Engineer: The target is a helix-turn-helix protein from Nitrosomonadaceae: MVTIEQYRQICAEWNGDSAEFSWLVEHGDIAGVSQRAIADEFEFAPSTVSRWAAGEALPHKRIQKLVIGVLEKKARRLENAAANAIPLPRKIAGHEQSLPQS

The starting nanobody, numbered sequentially along its chain: QVQLQESGGGLVQPGSSLRLSCAASGTSFDIFNMHWVRQAPGKGPEWVSIIKHDGSETNYATSVKGRFSISRDNPSKTLYLQMNSLRPEDSAVYYCARDRRIQREELIPSVDFAYRGQGTQVTVSS

Analyst: All structures and outcomes here are computed, and none is confirmed by experiment.

Engineer: Consider I31Q with I102Y in the binder. Do they raise, lower or preserve binding?

Analyst: They lower predicted binding sharply. Ile31 in CDR1 rests on target Ile10 and Trp23, and Ile102 in CDR3 on target Ala19, Ser22 and Ala54. The variant has no reliable pose. Polar glutamine may suit its hydrophobic patch poorly, but either edit could be responsible.

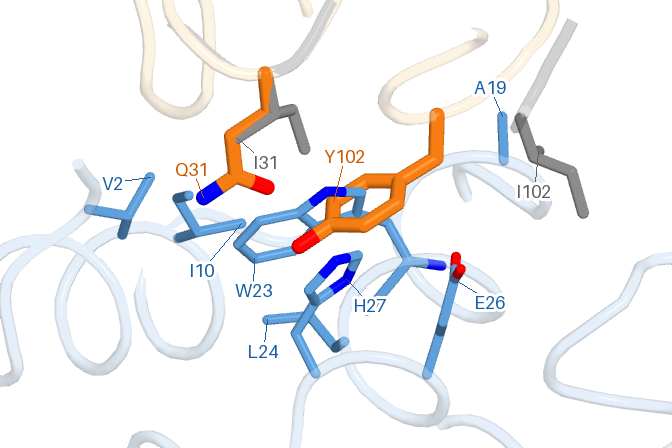
I31Q and I102Y are overlaid on the earlier pose, with old side chains gray, new ones orange and target residues, including Ile10, Ala19 and Trp23, blue. Here and below, any dashes link polar atoms that lie close in one sampled model; the discussion ignores those that don't recur across predictions.

Engineer: Is I31Y with Q103R a gain or a loss?

Analyst: A large predicted loss, with no dependable placement. Binder Gln103 has no stable contact to give up, so I suspect tyrosine crowds target Ile10 and Trp23.

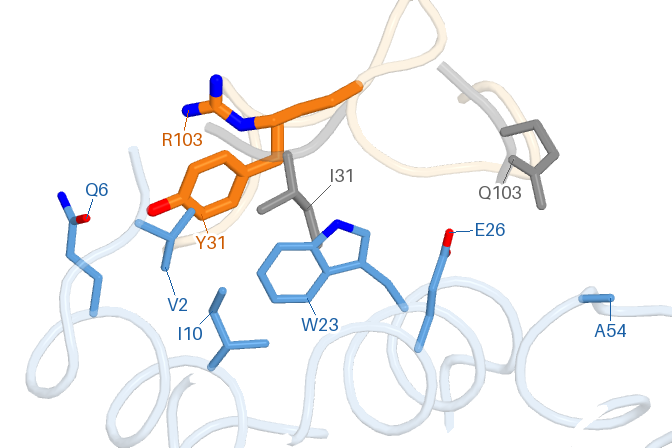
I31Y and Q103R appear with target Ile10, Trp23, Glu26 and Ala54.

Engineer: Does the nanobody bind better with T27E and I31F?

Analyst: No, it is predicted to bind far worse, and its pose is uncertain. Thr27 in CDR1 fits against target Gln6, Gln9 and Ile10, and hydrogen-bonds to Glu13 through both backbone and side chain. Glutamate may repel that acidic partner, while phenylalanine may be too bulky at 31.

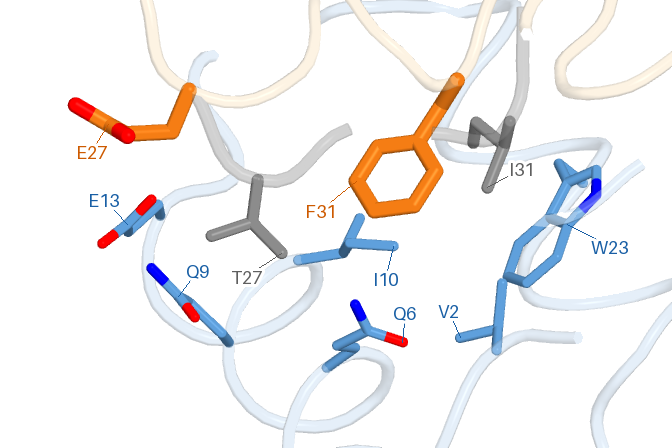
T27E and I31F appear with target Ile10, Glu13 and Trp23.

Engineer: True or false: T27S with Q103F would cost some binding.

Analyst: True, much of the predicted binding is lost, along with any clear pose. Serine keeps the hydroxyl of binder Thr27 but lacks its methyl, which may matter for packing against the target helix. Q103F could also contribute.

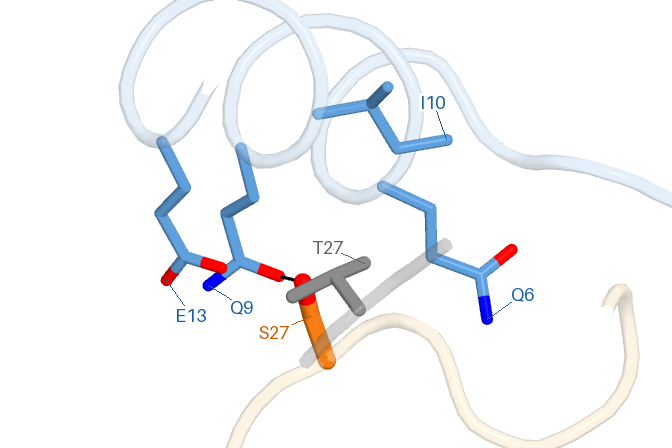
T27S appears with target Gln6, Gln9, Ile10 and Glu13.

Engineer: Is the binder improved by T27F with Q103F?

Analyst: It appears not; modelled binding worsens greatly and the pose is unresolved. Phenylalanine at 27 has no hydroxyl for target Glu13. Since this design and the previous one share Q103F, neither isolates position 27.

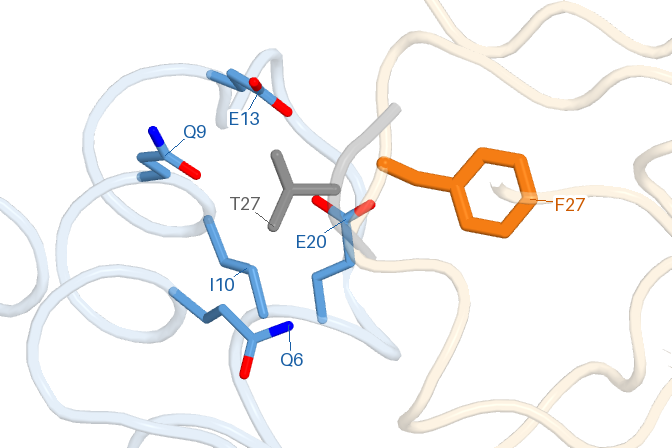
T27F is overlaid on the earlier pose beside target Gln9, Ile10 and Glu13.

Engineer: Describe how the design with D30Q and I102W binds compared with the start.

Analyst: Much more tightly, by prediction, so it becomes the current lead. In CDR1, position 30 trades a hydrogen bond to target Gln6 for packing against Val2. Binder Trp102 keeps target Ala19 and Ser22, leaves Ala54, and reaches Trp23, Glu26 and His27. The broader coverage may outweigh two losses: binder Ile31 leaves target Ile10, and binder Arg98 loses its salt bridge to target Glu20.

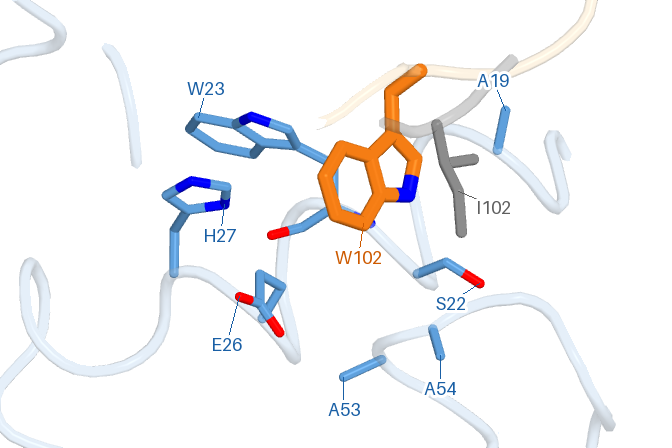
I102W appears with target Ala19, Ser22, Trp23, Glu26 and His27.

Engineer: Consider F32Y with R100S. Do they raise, lower or preserve the current lead's binding?

Analyst: They lower computed binding steeply, leaving no trustworthy pose. Phe32 in CDR1 lies against target Ala19 and Glu20, while Arg100 in CDR3 only grazes that alanine. Tyrosine's hydroxyl may not fit, though its effect isn't separated from serine's.

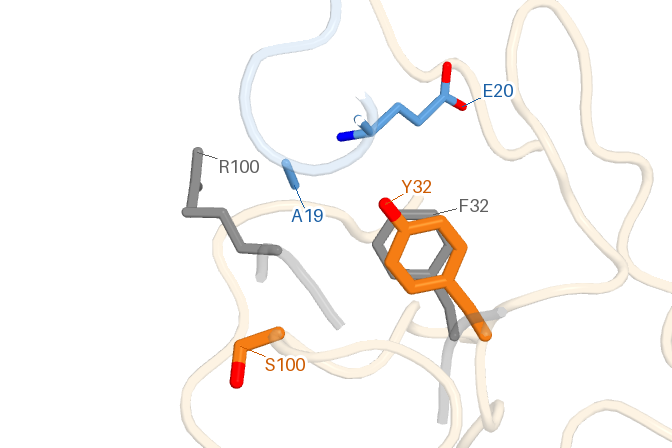
F32Y and R100S appear with target Ala19 and Glu20.

Engineer: Is I31F with R104L a gain or a loss?

Analyst: A heavy predicted loss, without a settled pose. Leucine cannot keep the salt bridge from Arg104 in CDR3 to target Glu26. Binder Ile31 leans on target Trp23, where a larger ring may again fit poorly.

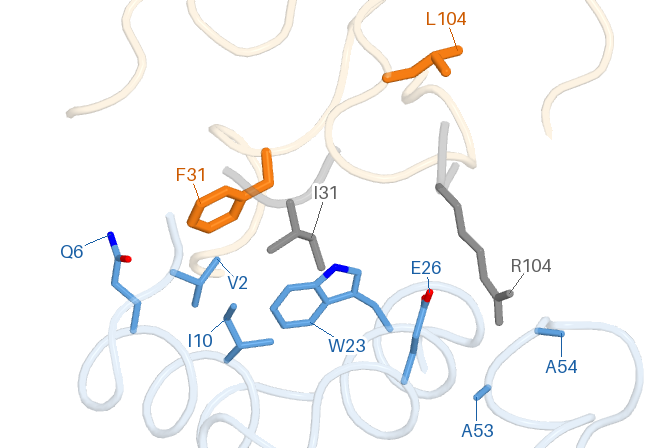
I31F and R104L appear with target Ile10, Trp23 and Glu26.

Engineer: Does it bind better with T27R and S28M?

Analyst: No, far worse in the prediction, and the new contacts are uncertain. Ser28 in CDR1 nestles against target Ile10 and Glu20, hydrogen-bonding to the latter. Both edits replace a small hydroxyl residue with a long side chain, probably disrupting a close fit.

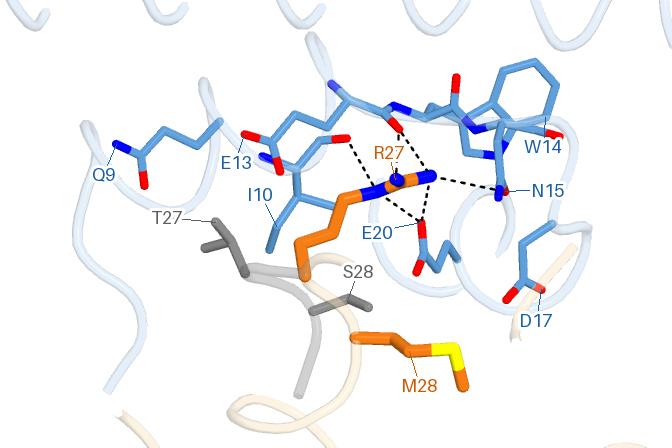
T27R and S28M appear with target Ile10, Glu13 and Glu20.

Engineer: True or false: R104E with Y115R would cost some binding.

Analyst: False; predicted binding is about the same, and the current lead stays. Binder position 104 loses its salt bridge to target Glu26, while position 115 in CDR3 goes from brushing target Asp17 to forming a salt bridge with it. The changes may cancel, or both may matter little.

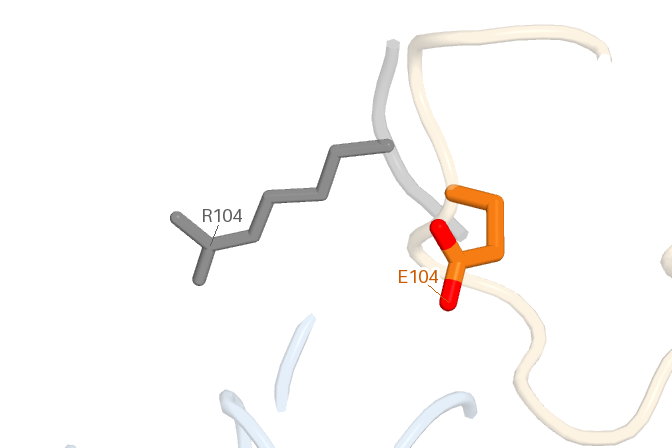
R104E is shown with the old binder overlaid on the new pose and no target residue close enough to draw.

Engineer: Is the binder improved by S28I with Q30D?

Analyst: It appears not; expected binding drops sharply, with no credible pose. Binder Gln30 contacts target Val2, but the start docks with aspartate there. Suspicion therefore falls more on binder Ile28, which adds bulk and lacks serine's hydroxyl for target Glu20.

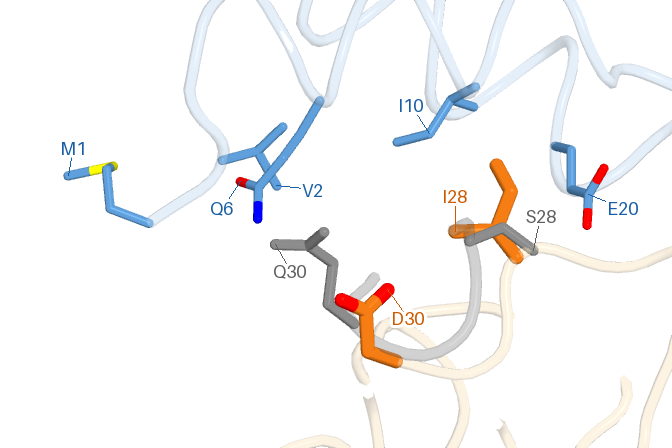
S28I and Q30D appear with target Val2, Gln6, Ile10 and Glu20.

Engineer: Describe how G26A with W102S compares with the current lead.

Analyst: It is predicted to bind much more tightly, and both edits carry forward. Ala26 in CDR1 only skims target Glu13, as glycine does. Of tryptophan's partners, binder Ser102 keeps only target Trp23, which binder Gln103 now also touches. These contacts don't explain the gain. Alanine might stiffen its loop.

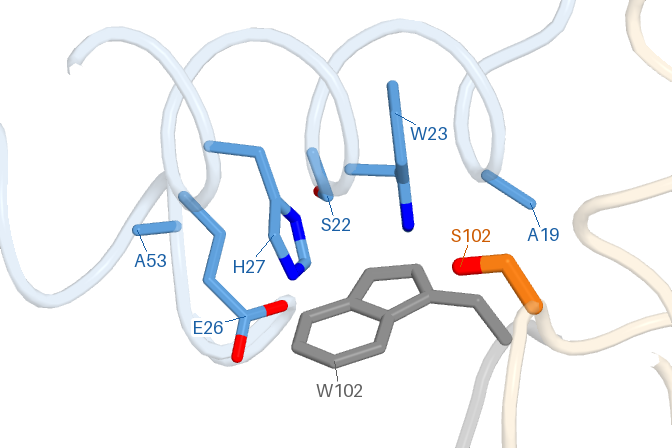
W102S appears with target Ala19, Ser22, Trp23, Glu26 and His27.

Engineer: Consider T27Y with S102N. Does binding rise, fall or hold?

Analyst: Predicted binding falls. Binder Tyr27 keeps target Gln9 and its own backbone hydrogen bond to Glu13, but loses the side-chain bond and the packing against Gln6 and Ile10. Binder Asn102 retains target Trp23 and adds a hydrogen bond to Ala19's backbone, apparently too little to compensate.

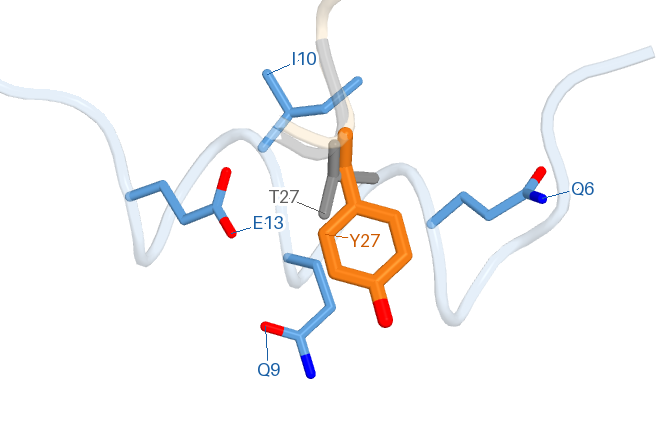
T27Y appears with target Gln6, Gln9, Ile10 and Glu13.

Engineer: Is R100D with S102W a gain or a loss?

Analyst: A predicted gain, making this the current lead. Binder Asp100 settles against target Ala19, which arginine only grazes. Binder Trp102 again spans target Ala19, Ser22, Trp23, Glu26 and His27, and now hydrogen-bonds to Ala19's backbone. Binder Gln103 moves from target Trp23 to Ala54, packing there and bonding to its backbone. Together, the edits may seat CDR3 better.

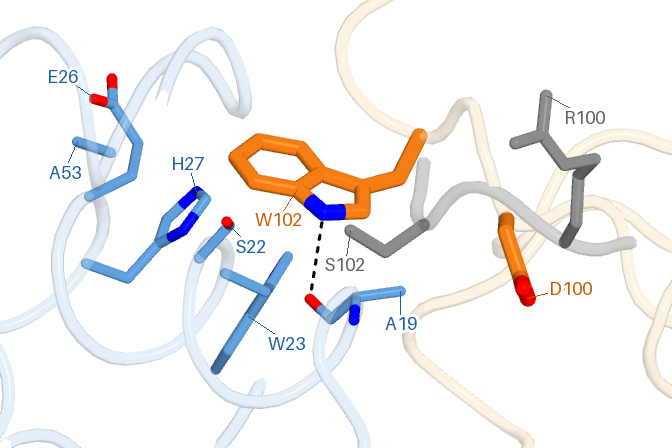
S102W and R100D appear with target Ala19, Ser22, Trp23, Glu26 and His27.

Engineer: Does it bind better with S28W and Q30H?

Analyst: No, modelled binding is far worse, and no convincing pose emerges. Tryptophan probably overfills serine's place by target Ile10 and Glu20, and histidine may disturb the contact with target Val2.

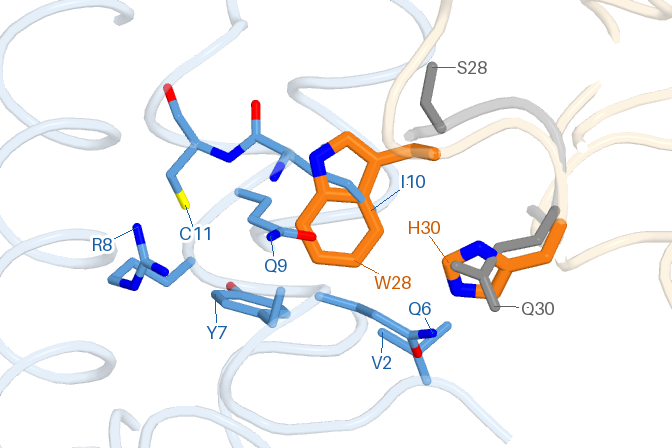
S28W and Q30H are overlaid on the earlier pose beside target Val2, Gln6 and Ile10.

Engineer: True or false: T27Y with S28F would cost some binding.

Analyst: True, the predicted loss is large and the placement unreliable. Rings replace the small side chains that hydrogen-bond to target Glu13 and Glu20. The earlier T27Y design still docks, suggesting that S28F or the combination does further harm.

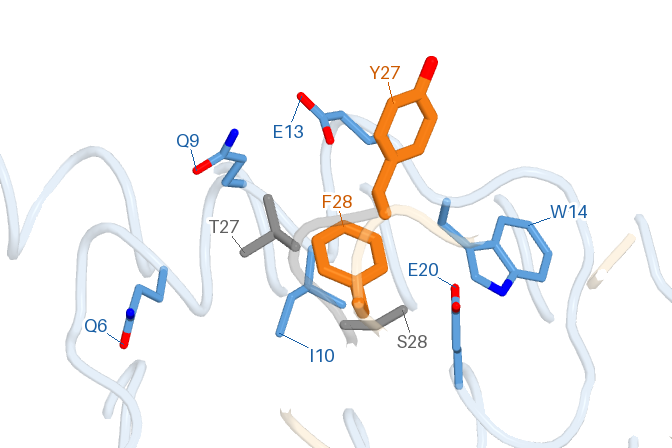
T27Y and S28F appear with target Ile10, Glu13 and Glu20.

Engineer: Is the binder improved by R98A with W102R?

Analyst: It appears not; computed binding worsens. Ala98 in CDR3 loses arginine's salt bridges to target Asp17 and Glu20. Binder Arg102 exchanges tryptophan's broad contact for packing and a backbone hydrogen bond at target Ala54, while binder Asp100 and Gln103 lose their partners. Binder Ile31 gains target Glu20, and binder Arg104 gains target Ala19 and Trp23, seemingly without making up the difference.

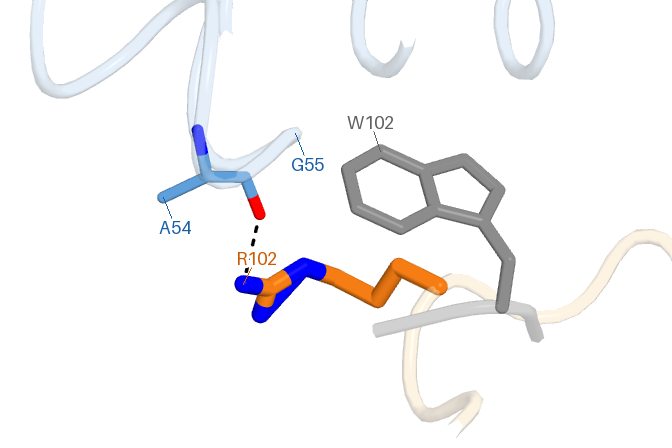
W102R appears near target Ala54 and Gly55, with the old binder overlaid on the new pose.

Engineer: Which design ranks highest overall?

Analyst: The one carrying G26A, D30Q, R100D and I102W, with a confident interface and far better predicted binding than the start: QVQLQESGGGLVQPGSSLRLSCAASATSFQIFNMHWVRQAPGKGPEWVSIIKHDGSETNYATSVKGRFSISRDNPSKTLYLQMNSLRPEDSAVYYCARDDRWQREELIPSVDFAYRGQGTQVTVSS

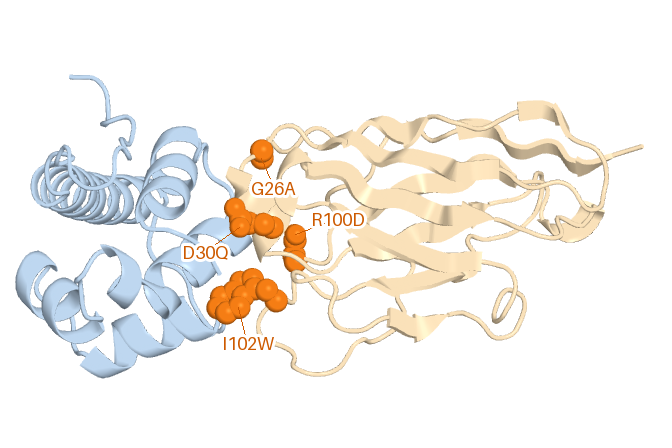
The whole complex shows the target in pale blue, the binder in pale orange and the side chains that differ from the start as orange spheres.

Engineer: What does this target want from a binder?

Analyst: In CDR1, the predictions favor small hydroxyl residues, Thr27 and Ser28, that fit against target Ile10 and hydrogen-bond to Glu13 and Glu20. They also favor hydrophobic binder Ile31 against target Trp23, and binder Phe32 against target Ala19 and Glu20. Binder Ala26 and Gln30 accompany gains.

In CDR3, they favor positively charged Arg98 facing target Asp17 and Glu20, and Asp100 alongside a broad Trp102 covering the target helix from Ala19 to His27, although serine also serves at 102. Because the edits come in pairs, these individual preferences are inferences. The predictions argue against enlarging binder positions 27 or 28, putting aromatic or polar side chains at 31, or giving up Arg98 and Trp102 together.